The target is small ribosomal subunit protein eS4 from Pyrobaculum aerophilum, modelled with this sequence: MVHLRRTLAPAWWPIPRKKGGVWVVRPSPGPHSLAYSLPLALIIRDVLKYAKTMHEARYIISRGYVKVDGVVRRDYKFPVGLMDVIEIVPTGEVYRVVPDADKYYNLLPISTEEAALKLLRVEGKTMVKGGRIQLHFHDGRNLITTLEAGKQIKTFDSVLYDLRNKAIKAHIPLKLGVNAVVIHGSNVGFSGTLYEIVWTLKRKQSVVALKKGDEVRRTILNYVMAVGSEGPVIKISP

The starting design is a 79-residue minibinder: QLERRKRRAIREVREGAREIRNRRHRNSFVRDSERDINRVRTLEELEEIVGLIDNAYEFLLVGQEIAERRRRRARGGHQ

Structure prediction before any mutation:
């Protein structure tokens, strides 16, 4: 299972569909699922176009010229997904993976200051030893918090995370009036104010409405990410 | 013939590395390139690895130009 048939790759990947090989790079197992990730090599070859061939892209990555979330990654199959920070070491360029209406996920240029910050959605919580709460984030990160902090942060809330200090800088509750963005589905990239929530027994499938001016779009809770109470707390669009 | 070609490739790497202004990038480029050249076992492998090294070299040179433009913009701001 080193390769993936091109027809099984997510439709949004920026790879040739009519011409080219039968096989594409299969993402390594990791924090982002196949449906919501892009192998690091495709970012180098097909998104940023710093390599013409897969072999060239693999070589660049193996030399340690690319960081994800501040960590050098030498695995060309490394799964890159939502809100990941990509740094190209020789150029000093830094990008964030953000939802995009045209490309599904796109690389947004960001500043060096923003490179230390990451927006994370809480996917779950567990009680751990000592009565503390471990938060589970959408990118596979875990963070043990105090009982008090963990009680306040709910599943589907967002946090602004400091990648250097491994600490929460801000809590962004998912509630009416918060600014949010669609991160999956046909409405991916749409952002607006959380206007309505219709709760269901399976919370992930609760219906939410986002409003931007006169435009209202409905999706499910699992496809939405809170980005800030008074506008986004980090740059998420051009 | 392979060893002579390897020695020539290493000389070219060392000469080209003079254009890489960042010392850390230059040192790692030379070290990694020499290691990769020395590890090949056929002329075909040598030709392939030299091509990959050339591509990485261009990446570093383009990268340092981009980084210098960014530094000039940050210092100069307005003209």
């Amino acid at each position: 299972m080193v390769h993936l048939r091109r027809t099984l790759a997510p439709a949004w990947w920026p790879i040739p569909r009519k011409k080219g090989g039968v096989w594409v790079v299969r993402p390594s197992p990791g924090p982002h699922s196949l449906a919501y990730s892009l192998p690091l090599a495709l970012i180098i070859r097909d998104v940023l176009k710093y390599a013409k061939t897969m072999h060239e892209a693999r070589y660049i990555i193996s030399r340690g010229y690319v960081k994800v979330d501040g960590v050098v990654r030498r695995d060309y199959k490394f799964p890159v997904g939502l809100m990941d920070v990509i740094e190209i070491v020789p150029t000093g360029e830094v990008y964030r993976v953000v939802p995009d209406a045209d490309k599904y996920y796109n690389l947004l240029p960001i500043s060096t200051e923003e490179a230390a910050l990451k927006l994370l959605r809480v996917e779950g919580k567990t009680m751990v030893k000592g009565g503390r709460i471990q938060l589970h984030f959408h990118d596979g990160r875990n963070l043990i918090t105090t009982l008090e902090a963990g009680k306040q942060i709910k599943t589907f809330d967002s946090v602004l995370y400091d990648l250097r200090n491994k600490a929460i800088k801000a809590h962004i509750p998912l509630k009416l009036g918060v600014n949010a963005v669609v991160i999956h589905g046909s409405n991916v990239g749409f952002s607006g104010t959380l206007y309505e929530i219709v709760w269901t027994l399976k919370r992930k499938q609760s219906v939410v409405a986002l409003k931007k001016g006169d435009e209202v779009r409905r999706t499910i809770l699992n496809y939405v990410m809170a980005v800030g109470s008074e506008g986004p707390v980090i740059k998420i669009s051009p | 013939q392979l060893e002579r070609r390897k020695r020539r490739a290493i000389r070219e790497v060392r000469e080209g590395a003079r254009e890489i202004r960042n010392r850390r990038h230059r040192n790692s480029f030379v070290r990694d390139s020499e290691r990769d050249i020395n590890r090949v076992r056929t002329l075909e492998e040598l030709e392939e690895i030299v091509g990959l090294i050339d591509n990485a070299y261009e990446f570093l040179l383009v990268g340092q130009e981009i980084a210098e433009r960014r530094r000039r913009r940050a210092r100069g701001g307005h003209q």

The site centres on a helical stretch of the target carrying H55, E56, Y59, I60 and R63. Beside it, target Y50, Y65, I88, V89 and P90 form a largely hydrophobic patch that runs out to T91, G92 and E93. Binder helix 3 lies across both regions, while helix 2 adds mostly polar contacts with target Y59 and R63. Every structure and outcome here comes from prediction rather than measurement. Each mutant is compared with the working design, the best so far, which begins as the starting sequence.

Let's talk about D32Q. Binder D32, on helix 2, rests against target R63 and forms a salt bridge with it. The mutation makes no real difference to predicted binding and is not kept. Glutamine hydrogen-bonds to the side chain and backbone of R63, which may make up for the lost charge pairing.

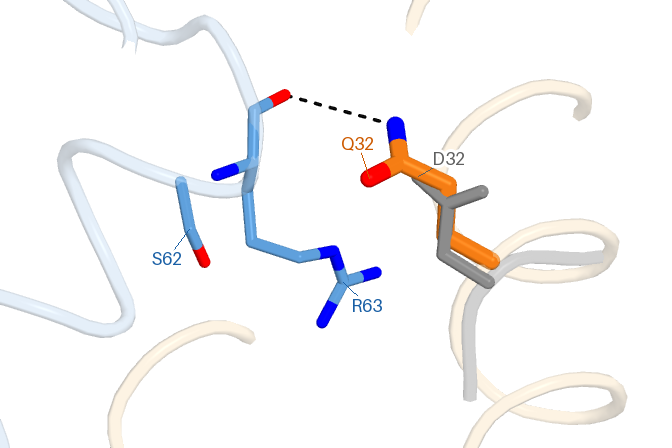
D32Q beside target S62 and R63, with the old side chain in gray, the new one in orange and target residues in blue. These views use one predicted model apiece and draw its polar contacts as dashes; the text goes by what most predictions agree on, which may be fewer bonds.

G63L puts a leucine on binder helix 3, where glycine only grazes target P90 and T91. If it goes ahead, predicted binding weakens, so the glycine stays. The mutant cannot be placed on the target with confidence, but a reasonable guess is that leucine needs more room than this close approach allows.

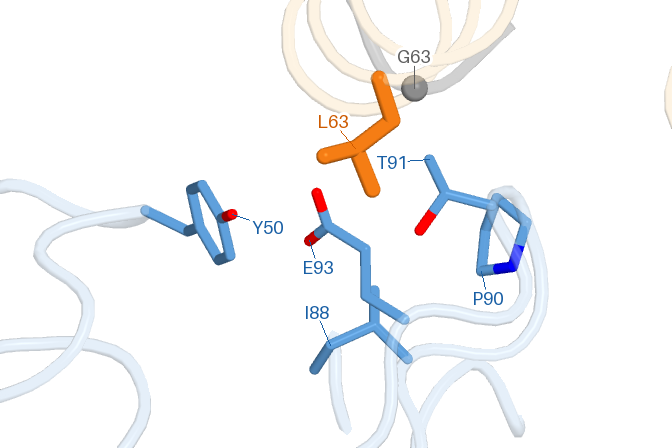
G63L with target Y50, I88, P90, T91 and E93.

D32E/S33L/G63L combines that leucine with changes to binder D32 and S33, which hold target R63 by a salt bridge and a hydrogen bond respectively. What this does, basically, is reduce predicted binding sharply, and it is discarded. No reliable complex emerges. Losing the serine hydroxyl may add to crowding at binder position 63, but the effects cannot be separated.

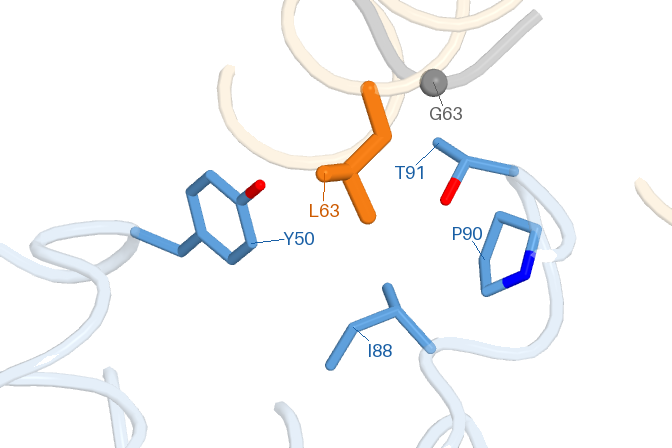
G63L within D32E/S33L/G63L, with target Y50, I88, P90 and T91.

Consider E48S. Binder E48, on helix 3, lies against target H55 and hydrogen-bonds to it. Computed binding stays about level, and E48 remains. The short serine hardly reaches the histidine, which suggests that the original contact contributes little.

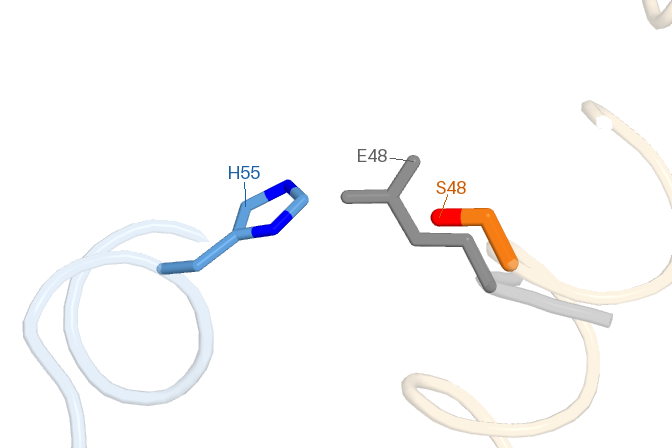
E48S beside target H55.

I66M changes a helix 3 residue that leans on target T91. With this mutation, the working design is expected to be matched, so it stays as it is. Methionine reaches target E93 as well as T91, but binder R70 loses its hydrogen bond to the target G92 backbone. The gains and losses may cancel.

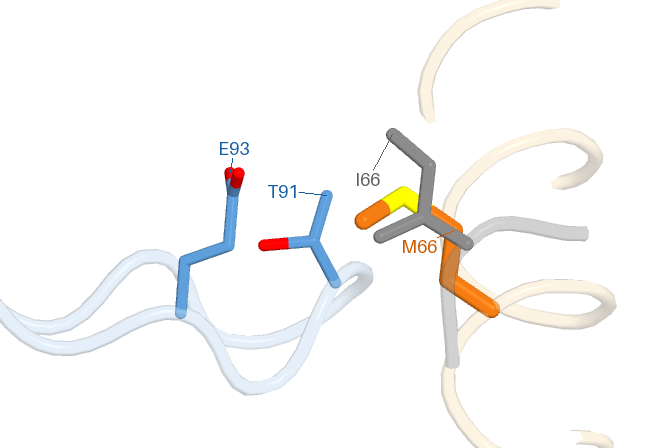
I66M with target T91 and E93.

R70Y replaces the helix 3 arginine that hydrogen-bonds to the backbone of target T91 and G92. Its effect is to lower predicted binding, and the arginine is retained. There is no trustworthy structure to inspect, though a rigid tyrosine probably cannot reach backbone carbonyls as a long, flexible arginine does.

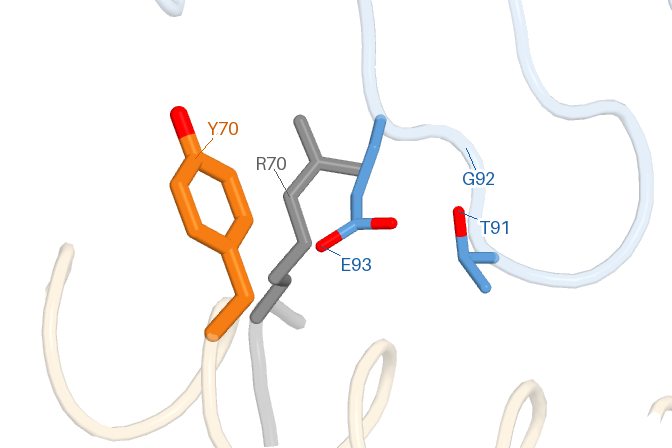
R70Y with target T91, G92 and E93.

Now take E48G, which removes the binder side chain that meets target H55. Predicted binding is essentially unchanged, and the mutation is not adopted. Glycine makes no lasting contact with the target, supporting the idea that this hydrogen bond is dispensable.

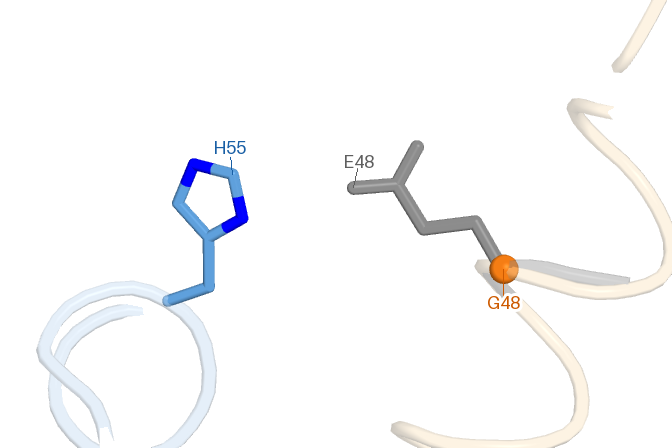
E48G beside target H55.

L52I swaps in an isomer on helix 3, where binder L52 nestles among target H55, E56 and Y59. If the swap is made, the working design is predicted to be much the better binder, so leucine stays. The mutant's placement is uncertain. Isoleucine branches closer to the backbone, and the likely lesson is that shape matters here even when size and hydrophobicity are preserved.

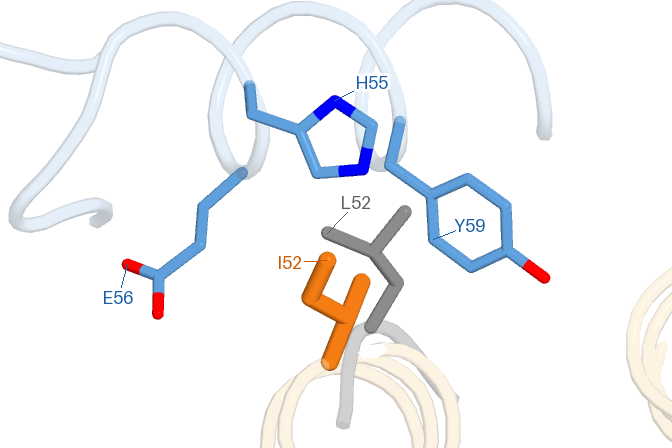
L52I with target H55, E56 and Y59.

H78N alters a residue near the binder's C-terminus that has no stable contact with the target. It leaves modelled binding as it was and is set aside. Asparagine does not engage the target either, as one might expect so far from the site.

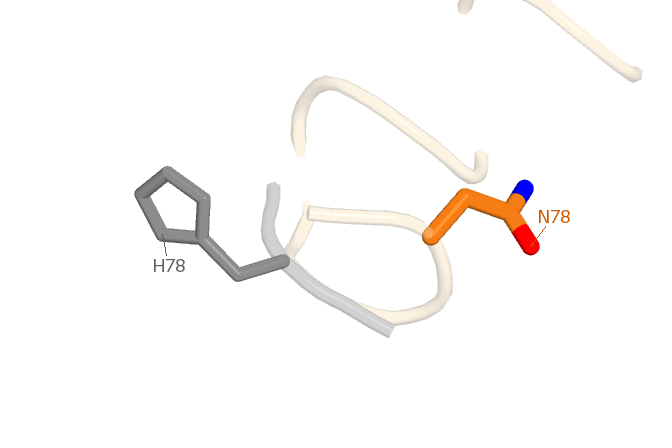
H78N, with the old binder overlaid on the new pose and no target residue near enough to draw.

Let's look at I53W. Binder I53, on helix 3, sits against target Y59. The mutation badly hurts predicted binding and is dropped. No dependable arrangement is found, but tryptophan may be too large for a space where binder I49, L52 and A56 also gather around that tyrosine.

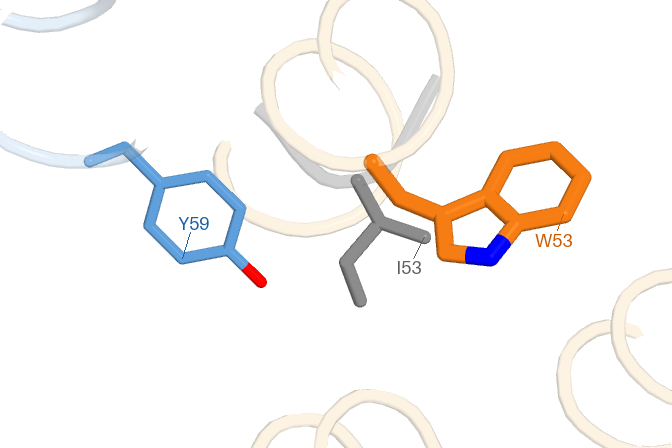
I53W beside target Y59.

N55H/Y57H/H78N makes three changes to helix 3. Binder N55 touches target E56, while Y57 and H78 have no steady partners on the target. With these mutations, the working design is far outperformed in predicted binding, and all three are carried forward. The new binder H55, distinct from the target's own H55, lies against target E56 and I60 and hydrogen-bonds to the backbone of target Y50. Binder H57 and N78 remain out of contact, so position 55 is the likeliest source of the gain, though this mutant alone cannot establish that.

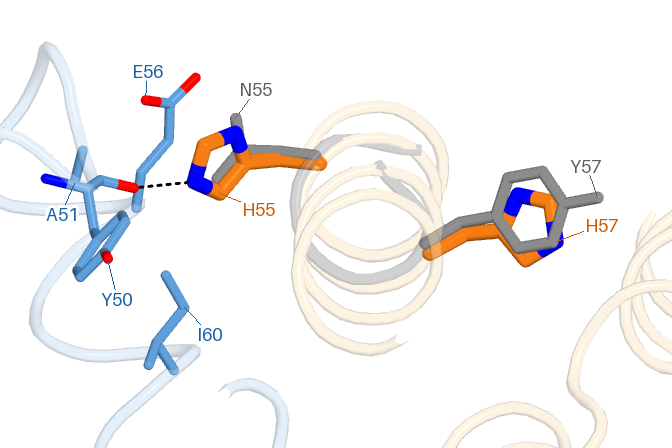
N55H and Y57H with target Y50, A51, E56 and I60.

D32S/L52V/R70Y spans the interface. Binder D32 pairs with target R63, L52 fits among target H55, E56 and Y59, and R70 bonds to the target G92 backbone. Together the mutations greatly reduce expected binding, and none is kept. Serine still hydrogen-bonds to R63 and valine keeps leucine's neighbours, but tyrosine only brushes target T91 and E93. The earlier single mutations cast suspicion on positions 52 and 70, without saying how to divide the loss.

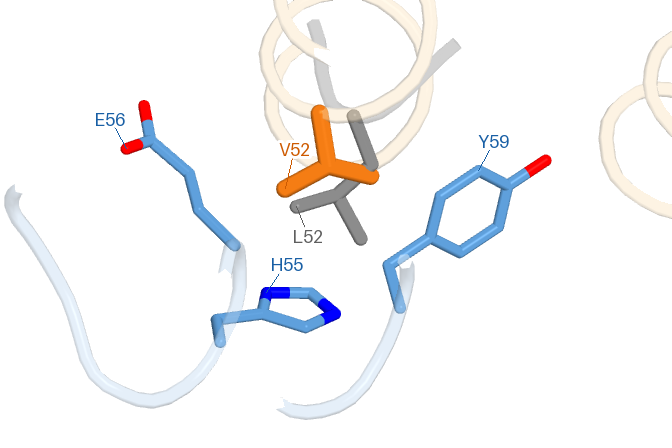
L52V within D32S/L52V/R70Y, with target H55, E56 and Y59.

Turn to D32Y, which puts an aromatic ring in place of the binder aspartate paired with target R63. It doesn't appreciably change predicted binding, so D32 stays. Tyrosine lies against the arginine without a salt bridge, again suggesting that a negative charge is optional here.

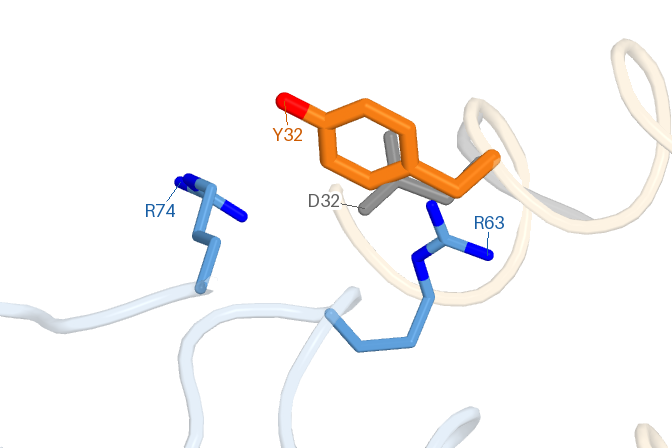
D32Y with target R63 and R74.

H55N restores the binder's original asparagine, replacing the histidine that contacts target Y50, E56 and I60. If this goes ahead, predicted binding falls steeply, so histidine is retained. Asparagine touches and hydrogen-bonds to E56 but loses I60 and the Y50 backbone. Because binder H57 and N78 are still present, the reversion isolates position 55 as important to the earlier gain.

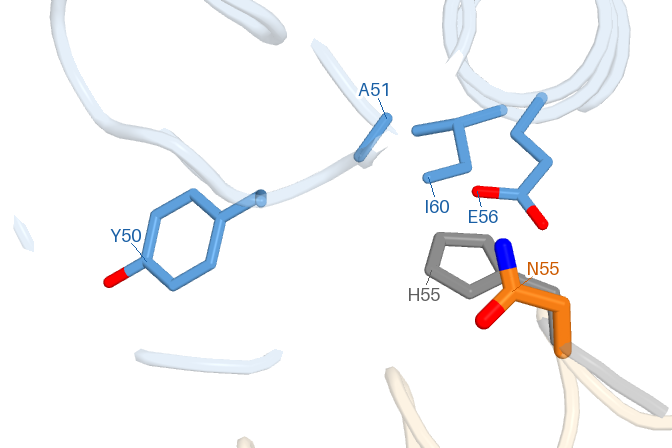
Binder H55N with target Y50, A51, E56 and I60.

H55F gives the same binder position a ring that cannot form histidine's hydrogen bond to target Y50. What it does is leave computed binding about where it was, and histidine stays. Phenylalanine settles against target A51, E56 and I60. Read alongside the asparagine result, this suggests that a ring reaching I60 matters more than the hydrogen bond.

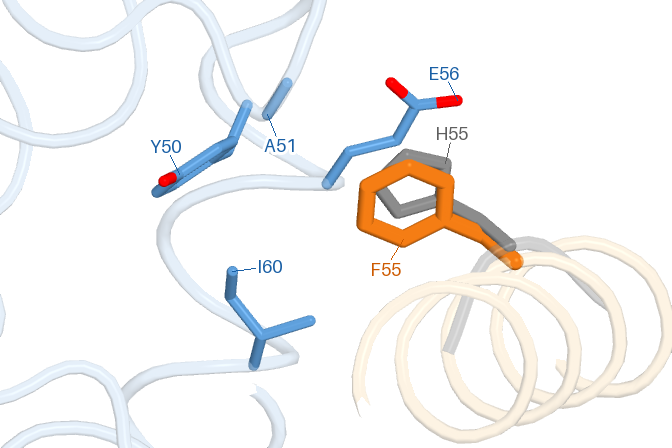
Binder H55F with target Y50, A51, E56 and I60.

Next comes R24E/H55F/G63A. Binder R24, on helix 2, has no persistent target contact, binder H55 meets target Y50, E56 and I60, and G63 skims target P90 and T91. Predicted binding is about the same, and the set is not adopted. Binder E24 stays out of contact, F55 sits as before, and A63 rests on P90 and T91. Elsewhere, binder F59 loses touch with target I88. A level result like this can hide opposing effects.

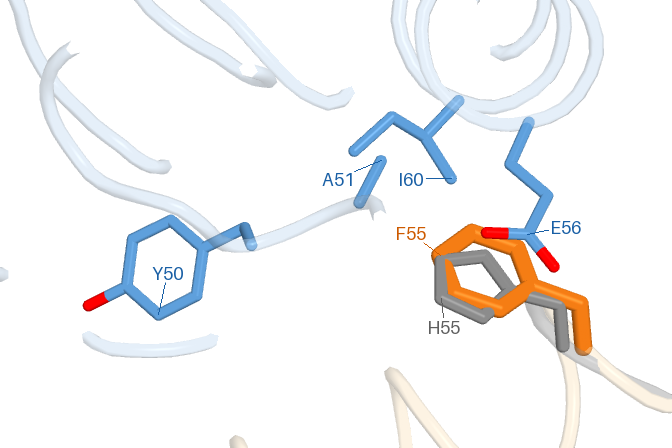
Binder H55F within R24E/H55F/G63A, with target Y50, A51, E56 and I60.

G63A alone adds just a methyl group where binder glycine scarcely meets target P90 and T91. With it, the mutant is predicted to outperform the working design, and takes its place. Alanine fits against both residues, and binder H25 gains contact with P90. The methyl probably fills a gap too small for leucine, and alanine also favors a helix more than glycine does. The contacts do not clearly explain why the preceding combination shows no benefit.

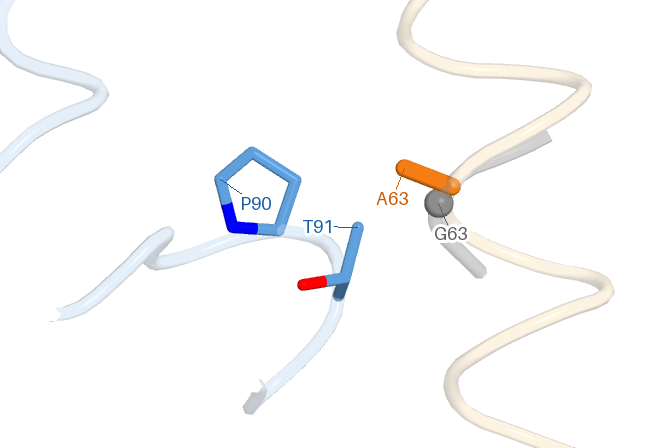
G63A with target P90 and T91.

H25F changes the helix 2 histidine that now rests on target P90. The effect is a boost in predicted binding, and this mutant becomes the working design. Phenylalanine covers target V89 as well as P90, and its nonpolar ring plausibly suits these hydrophobic side chains better than histidine does.

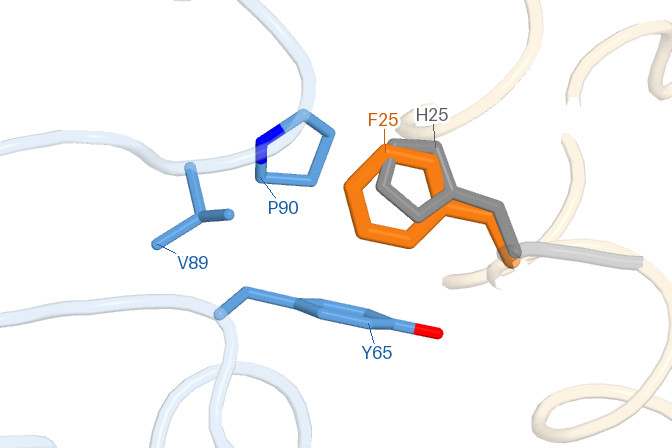
H25F with target Y65, V89 and P90.

Let's talk about F25I/I53M/F59W. Binder F25 covers target V89 and P90, I53 meets target Y59, and F59, on helix 3, sits among target Y50, I60, Y65, I88 and P90. Predicted binding hardly changes, so the working design stands. Isoleucine keeps only P90, while methionine and tryptophan keep their predecessors' partners. These hydrophobic replacements appear tolerable together, although their individual effects are unknown.

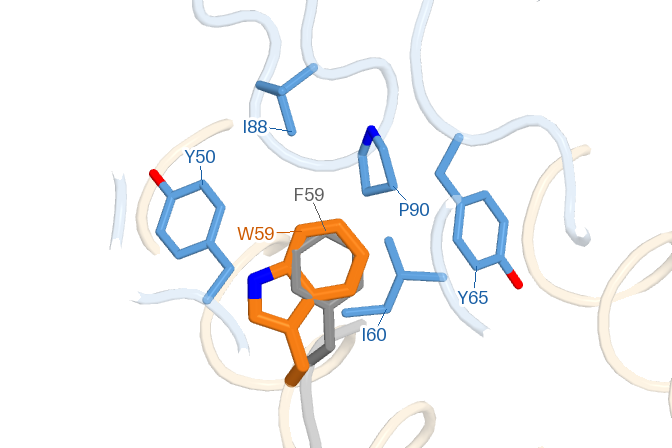
F59W within F25I/I53M/F59W, with target Y50, I60, Y65, I88 and P90.

The best design overall carries H25F/N55H/Y57H/G63A/H78N. Its interface is modelled with confidence, and it is predicted to bind far better than the starting design. Its sequence is: QLERRKRRAIREVREGAREIRNRRFRNSFVRDSERDINRVRTLEELEEIVGLIDHAHEFLLVAQEIAERRRRRARGGNQ

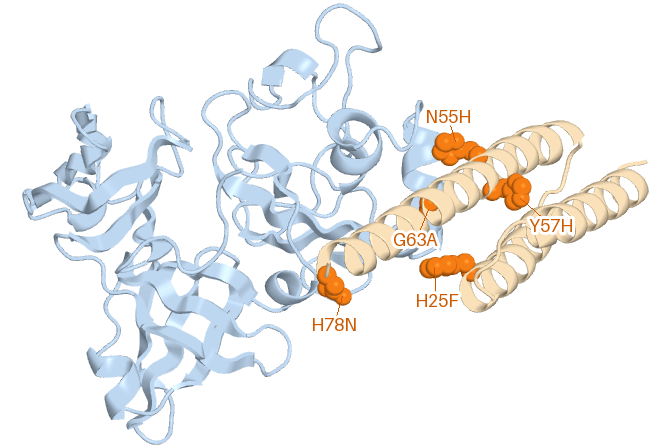
The whole final complex, with the target in pale blue, the binder in pale orange and side chains that differ from the start as orange spheres.

For this target, the predictions favor closely fitted packing along binder helix 3. They favor a ring at position 55, either histidine or phenylalanine, against target E56 and I60, and leucine at 52 against target H55, E56 and Y59. Binder position 63 does best with a small alanine against target P90 and T91. Binder position 59 occupies the hydrophobic patch, though only aromatic residues are examined there. On helix 2, phenylalanine at 25 extends the packing over target V89 and P90.

Among the binder's polar residues, arginine is preferred to tyrosine at 70, where it reaches the target backbone at G92, whereas positions 32 and 48 tolerate losing their charge. The predictions argue against asparagine at binder position 55, isoleucine and possibly valine at 52, and bulky residues where room seems limited, such as tryptophan at 53 or leucine at 63.